The target was the Myxococcia UPF0102 protein KC503_33610: MPADGPSTHERGRRGEQIAVDLLRQSGYRIVERNYRWAGGEIDIIAAEGDTLCFVEVRTRQDDERGDPLETVSAHKQRQIVRAARLYLADHDVGDSYVRFDVVGIVYEPEPRAVLIRGAFDAPSNW

The starting binder was a nanobody: QVQLVESGGGSVQAGGSLRLSCAASGVTLPIVSMGWFRQAPGKQREFVAAIRVADGITYYADSVKGRFTITRDNAKNTMYLQMDSLKPEDTAVYYCNALIEITPRIDILYWGQGTQVTVSS

The two are predicted to dock like this:
């Protein structure tokens, strides 16, 4: 059966909501979604216990090659880290630990969703 | 190896009730949570309900709160969805899922094959 999936834009929005649901099922508390600043965006900010997590959501169609859990590019990591620094400068997060997580979502041919805690680290000088 | 089997679907008149079951088998790693999603014809899959294994906390989509109840039998890795006051817009294929901890860092969400629920006006 052919996949009559949504447009790329709609898949992004659907993927983000699935990621929110998965994070809640994993015991996270959602703090904020779509945190925007001049140089980028963090998809989801969430807490897992005493850890504040900056979560990147990645979605793929069945016709894309490669592992849905491919490493986030260095460029994207830098954008996320910059956004996280701005968030932390604007918010009193106390003694929370900080972590960068990824949720990978593939709709076809078989739906899968994978949460990776600590998918990348901030640079030592951040 | 991990298999999720739904049962209990069927046809019912609006206002009626159905009880769905989801049995998880072949699971040797911890189940973090179990849940239900549904997909109506021509629509995207949407969240319905979930239950967290460690503490039994439940979550519901706003559209089903007060009408659907999710429960779990700890001994059998079986989850149930009691669906009351059913409406035609509840018509969909219902999929159960289980979030399984593969490593302390990695959870994977596994899906069942789905069971059809049809609510007639």
């Amino acid at each position: 059966m052919p996949a009559d999936g949504p447009s790329t834009h709609e898949r992004g929005r659907r993927g983000e909501q699935i990621a929110v649901d998965l994070l809640r099922q994993s015991g996270y508390r959602i703090v904020e979604r779509n945190y925007r600043w001049a140089g980028g965006e963090i998809d989801i900010i969430a807490a897992e216990g005493d850890t504040l997590c900056f979560v990147e959501v990645r979605t793929r169609q069945d016709d894309e090659r490669g592992d849905p859990l491919e490493t986030v590019s260095a460029h994207k990591q830098r954008q996320i880290v910059r956004a996280a620094r701005l968030y932390l400068a604007d918010h009193d997060v106390g003694d929370s630990y900080v972590r960068f997580d990824v949720v990978g979502i593939v709709y076809e041919p078989e739906p899968r969703a994978v949460l990776i805690r600590g998918a990348f680290d901030a640079p030592s000088n951040w | 190896q991990v298999q999720l089997v739904e049962s209990g679907g069927g046809s019912v008149q609006a206002g009626g009730s159905l009880r769905l079951s989801c049995a998880a088998s072949g699971v040797t790693l911890p189940i973090v949570s179990m849940g239900w999603f549904r997909q109506a014809p021509g629509k995207q899959r949407e969240f319905v309900a979930a239950i967290r294994v460690a503490d039994g906390i439940t979550y519901y989509a706003d559209s089903v709160k007060g009408r659907f109840t999710i429960t779990r039998d700890n001994a059998k890795n079986t989850m149930y969805l009691q669906m009351d006051s059913l409406k035609p817009e509840d018509t969909a294929v219902y999929y159960c899922n289980a979030l399984i901890e593969i490593t302390p860092r990695i959870d994977i969400l596994y899906w069942g094959q789905g069971t059809q629920v049809t609510v007639s006006s």

Residues are numbered sequentially along each chain, not by an antibody scheme. Every structure and outcome here reflects a computed view of the interface, not a laboratory measurement.

The site combined a target helix, carrying D21, L22, R24, Q25 and S26, with a strand running from R112 to I116. The binder's CDR3 loop paired with that strand and the following R117 through backbone hydrogen bonds, while CDR1 and CDR2 met the end of the helix.

## Candidate 1: D107Y

Binder D107, in CDR3, made a backbone hydrogen bond with target L115 and a salt bridge with R117. Consider its swap to tyrosine, which worsened predicted binding. The variant had no reliable placement on the target, plausibly because a bulky, neutral ring could not replace the charge pair.

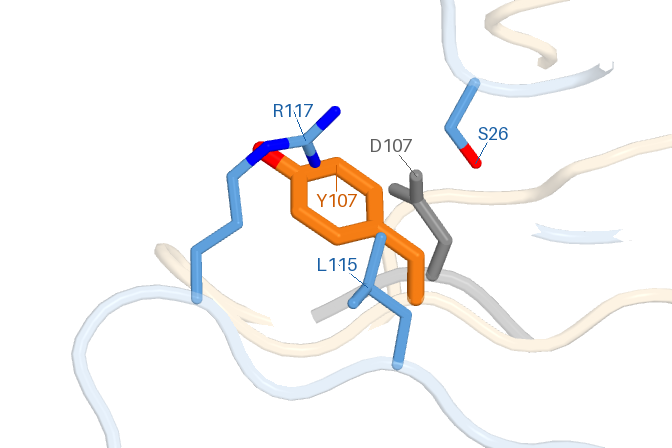
D107Y beside target S26, L115 and R117, with the old side chain gray, the new one orange and target residues blue. Each close-up shows one of several predicted models, with close polar atoms joined by dashes; the text goes by what most predictions agree on, which may be fewer bonds.

## Candidate 2: L109M

In CDR3, L109 rested against target L22 and A113 and paired with the A113 backbone. All told, the L109M variant was predicted to bind more strongly, and it was carried forward. Methionine kept the backbone bond and lay against target L22 and Q25. In the framework, F37 gained contact with target Q25, and R45 formed a salt bridge with target D21. A flexible, unbranched side chain may have let the binder settle against the helix.

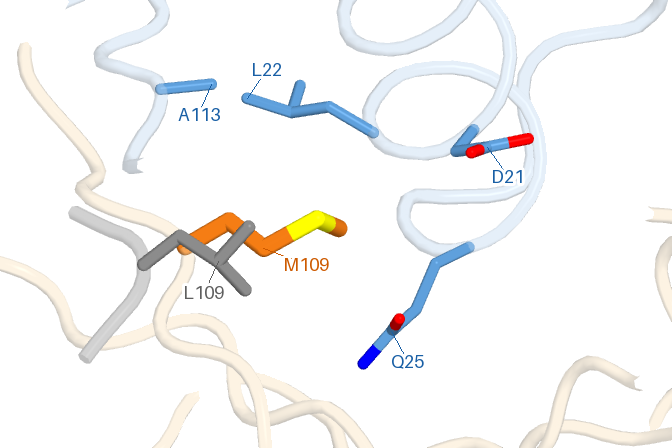
L109M among target D21, L22, Q25 and A113.

## Candidate 3: N97L and R105F

Within CDR3, N97 grazed target Q25, and R105 hydrogen-bonded to the backbone of target R117 and G118. Versus the best design so far, N97L with R105F bound far worse in the prediction. No dependable complex emerged. Both swaps removed hydrogen-bonding groups, so either could have been responsible.

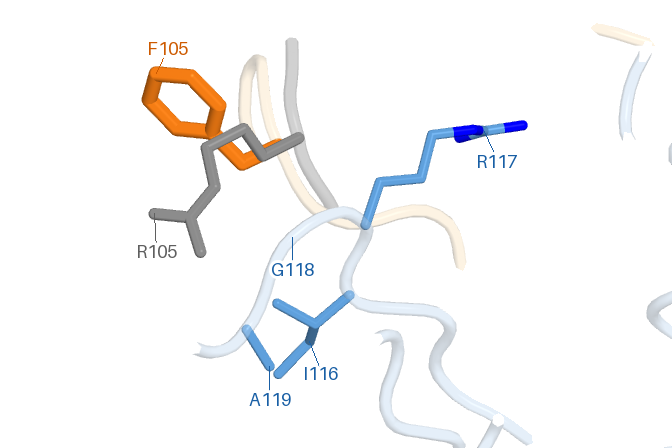
R105F overlaid on the earlier pose, near target I116, R117, G118 and A119.

## Candidate 4: N97L and D107A

The same swap near target Q25 came with D107A, which removed the acid paired with target R117. The binder bearing both was expected to engage far less tightly than the best design so far. Its position was uncertain. Losing the salt bridge was a plausible cause, although N97L was never tested alone.

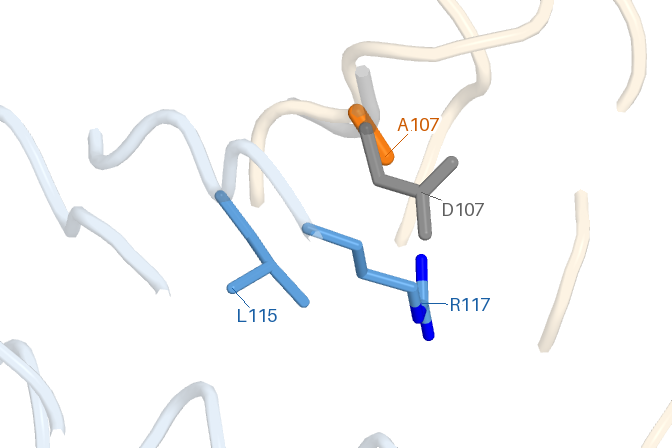
D107A overlaid on the earlier pose, beside target L115 and R117.

## Candidate 5: E101R and M109E

In CDR3, E101 had no lasting target contact, while M109 touched target L22 and Q25. Together, E101R and M109E improved predicted binding, and both were kept. E109 retained the L22 contact and backbone pairing, adding a hydrogen bond to the target's A113 backbone. Binder R45 switched its salt bridge from target D21 to E110. R101 sat near the like-charged target R117, so its contacts suggested no benefit, but neither swap was isolated.

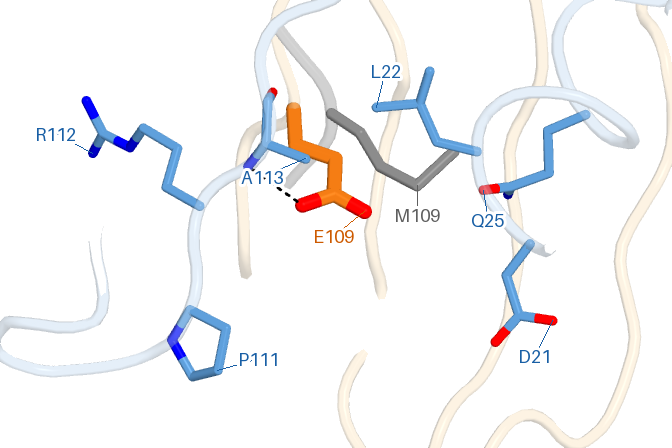
M109E among target D21, L22, Q25, P111, R112 and A113.

## Candidate 6: R101D and I106Y

Binder R101 lay near target R117, and I106, also in CDR3, leaned on target I116. All told, the variant with R101D and I106Y was computed to bind far more weakly. It could not be placed reliably. An acid might have suited R117, so tyrosine's bulk was a suspect, though an unproven one.

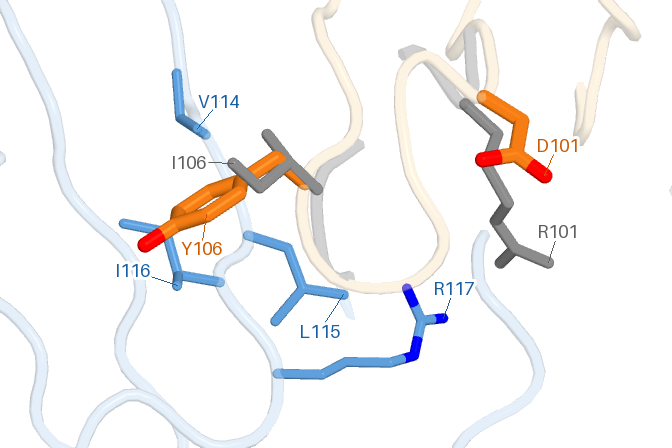
I106Y and R101D overlaid on the earlier pose, along target V114 to R117.

## Candidate 7: S33V

S33, in CDR1, sat against target Q25. Versus the best design so far, S33V was predicted to bind far worse. No clear binding mode remained. This single swap suggested that the space beside Q25 suited a small polar group better than a branched hydrophobic one.

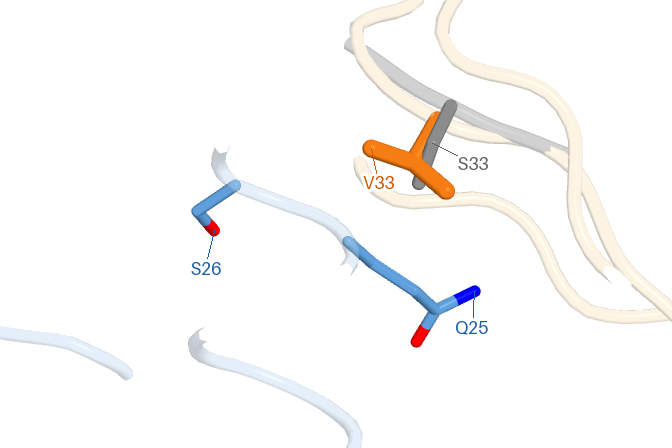
S33V overlaid on the earlier pose, next to target Q25 and S26.

## Candidate 8: R52W

R52, in CDR2, touched target G27 just beyond the helix. The binder bearing R52W was modelled as engaging far more tightly, and it became the best design so far. Tryptophan lay against target Q25 and G27 and hydrogen-bonded to the backbone of R24 and Q25. Binder S33 and Y59 also gained bonds to the Q25 backbone. Helix ends expose backbone carbonyls, and the rigid ring probably helped organize partners for them.

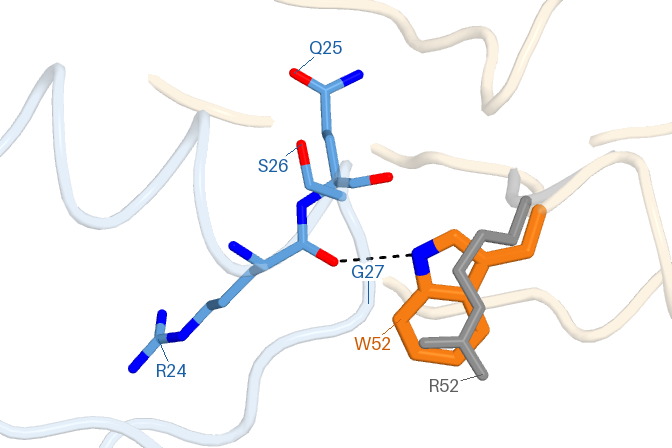
R52W beside target R24, Q25, S26 and G27.

## Candidate 9: T103S and D107E

In CDR3, T103 made no persistent contact, whereas D107 now engaged target S26, L115 and R117. Consider T103S with D107E, which greatly worsened predicted binding. E107 kept the same partners and S103 still had none, so the contacts did not explain the loss. Glutamate's extra length may have strained the fit.

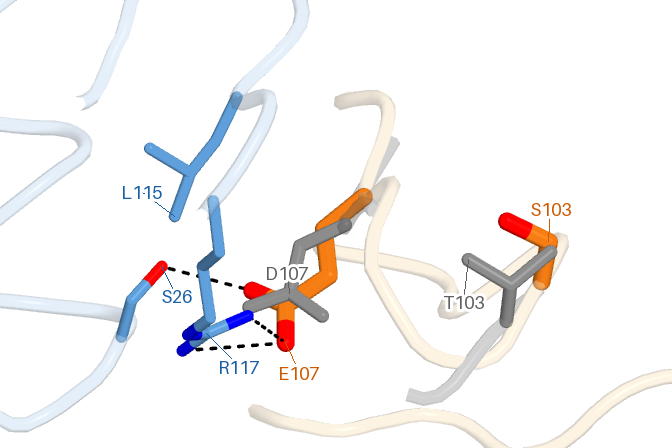
D107E and T103S with target S26, L115 and R117.

## Candidate 10: S33G and Y59I

Binder S33 and the CDR2 residue Y59 both hydrogen-bonded to the target's Q25 backbone, and Y59 also rested on target R24. All told, the variant with S33G and Y59I was predicted to bind far more weakly. It found no convincing position. Removing both hydroxyls and an aromatic ring probably loosened the network at the helix end.

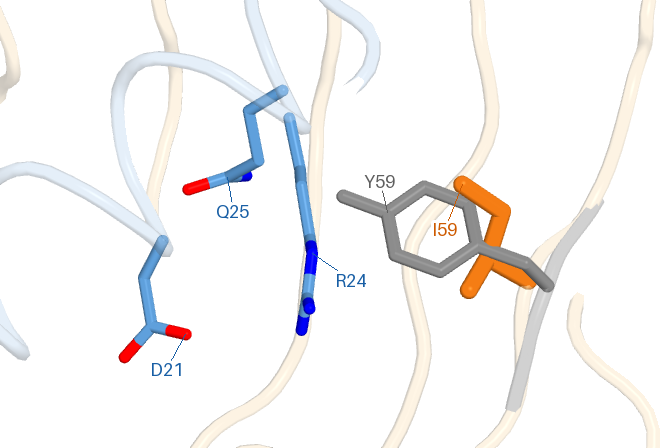
Y59I overlaid on the earlier pose, near target D21, R24 and Q25.

## Candidate 11: L99V and E109M

In CDR3, L99 touched target L22, Q25 and S26, while E109 lay along target R112 and A113. Versus the best design so far, L99V with E109M was computed to bind better, and both were carried forward. Valine kept the L22 and Q25 contacts, and methionine met target D21 and L22. Binder R45 regained its salt bridge with D21. Position 109 had now changed in both directions within favorable pairs, so its preference may have depended on the accompanying swap.

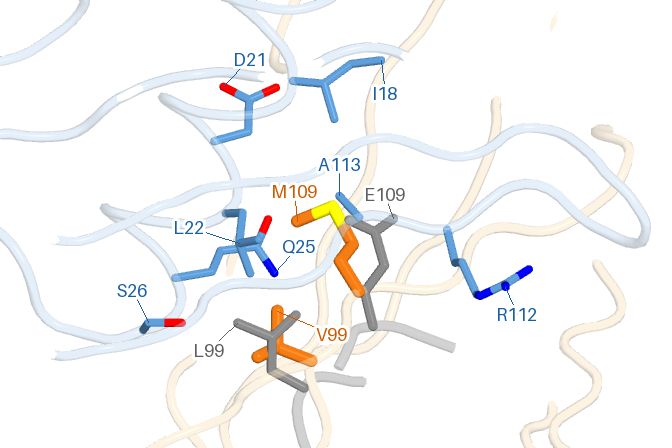
E109M and L99V among target I18, D21, L22, Q25, S26, R112 and A113.

## Candidate 12: P104T and R105Q

In CDR3, P104 only brushed target R117, while R105 bonded to the backbone of target R117 and G118. The binder bearing P104T and R105Q was expected to engage about as tightly as the best design so far, and was not adopted. T104 stayed peripheral. Q105 lost the G118 bond but kept those to R117, suggesting that a neutral polar residue could serve.

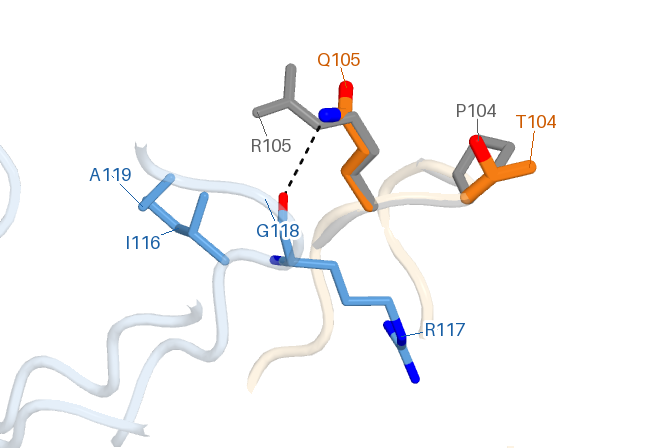
R105Q and P104T near target I116, R117, G118 and A119.

## Candidate 13: V99I and D107E

Binder V99 contacted target L22 and Q25, and D107 held target S26, L115 and R117. Consider V99I with D107E, which added a carbon to each and worsened predicted binding. I99 kept valine's partners, while E107 kept its polar bonds but no longer nestled against L115. Glutamate had again accompanied a loss, hinting that length mattered, though it was never tried alone.

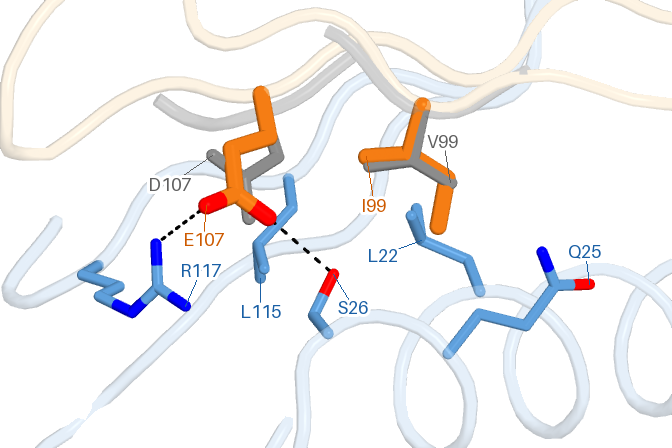
D107E and V99I with target L22, Q25, S26, L115 and R117.

## Candidate 14: S33H and Y110M

Binder S33 hydrogen-bonded to target Q25, and Y110, in CDR3, lay against target E110 and R112. All told, the variant with S33H and Y110M was modelled as binding far more weakly. Its placement was unresolved. Histidine may have crowded Q25, or the lost tyrosine ring may have mattered.

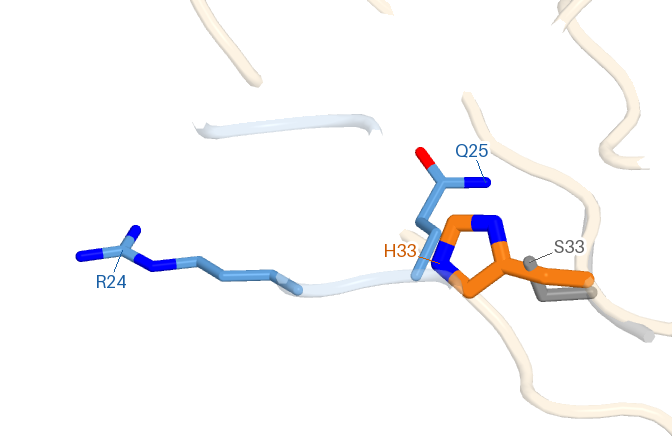
S33H overlaid on the earlier pose, beside target R24 and Q25.

## Candidate 15: M34L and R105W

M34, in CDR1, scarcely reached target Q25, while binder R105 held the backbone of target R117 and G118. Versus the best design so far, M34L with R105W was predicted to bind worse. The binder sat differently, with W105 pairing with target A113 and L34 making no consistent contact. The shifted strand pairing was probably less favorable.

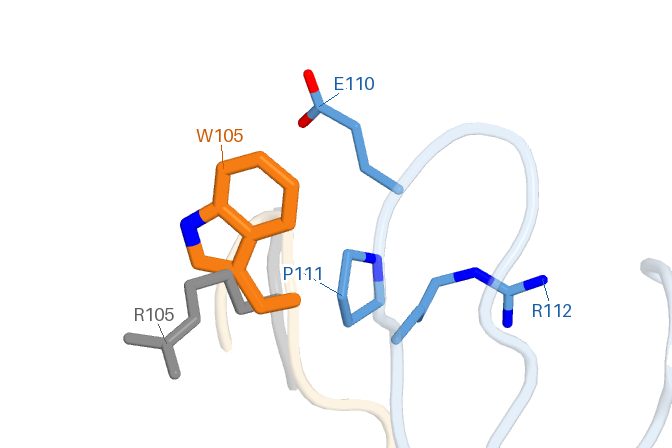
R105W near target E110, P111 and R112, with the old binder overlaid on the new pose.

## Candidate 16: I106V

In CDR3, I106 now only skimmed target V114, L115 and R117. The binder bearing I106V was computed to engage about as tightly as the best design so far, which stayed unchanged. Valine made similarly light contacts, so the extra carbon seemed dispensable.

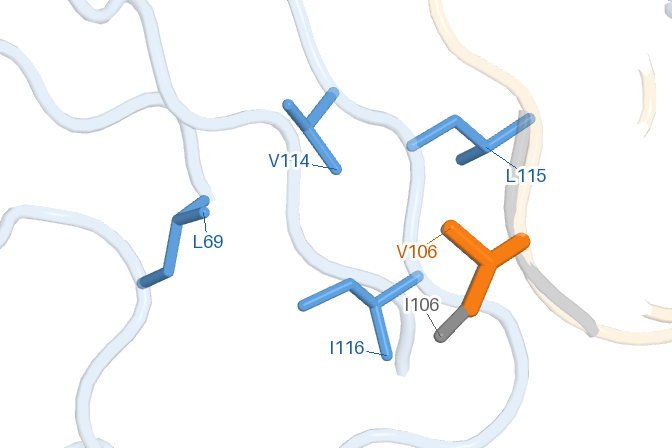
I106V near target L69, V114, L115 and I116.

## What the predictions favored

The overall best was candidate 11, which differed from the start by R52W, L99V, E101R and L109M. Its interface was confidently modelled, and it was predicted to bind far better than the start.

Its sequence was: QVQLVESGGGSVQAGGSLRLSCAASGVTLPIVSMGWFRQAPGKQREFVAAIWVADGITYYADSVKGRFTITRDNAKNTMYLQMDSLKPEDTAVYYCNAVIRITPRIDIMYWGQGTQVTVSS

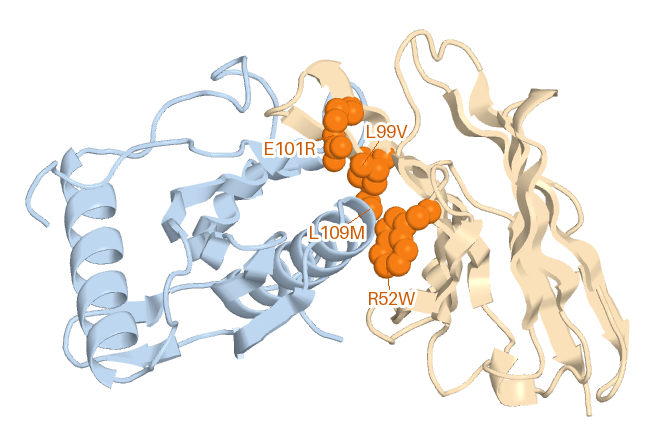
The final complex, with the target pale blue, the binder pale orange and side chains that differ from the start as orange spheres.

At the helix, the predictions favored surrounding target Q25 with close contacts and hydrogen bonds. Tryptophan at binder position 52 gave the clearest single gain, working beside a small polar serine at 33. A compact valine at 99 and a flexible methionine at 109 covered target L22, although glutamate was also accommodated at 109.

Along the strand, they favored backbone pairing through binder positions 105, 107 and 109, with a short acid at 107 facing target R117. Position 105 accepted arginine or glutamine, and 106 accepted isoleucine or valine.

The clearest swaps to avoid were valine at 33 and tyrosine at 107. Paired swaps also cautioned, less decisively, against other replacements at those positions, aromatic rings at 105 or 106, and giving up binder Y59, N97 or Y110.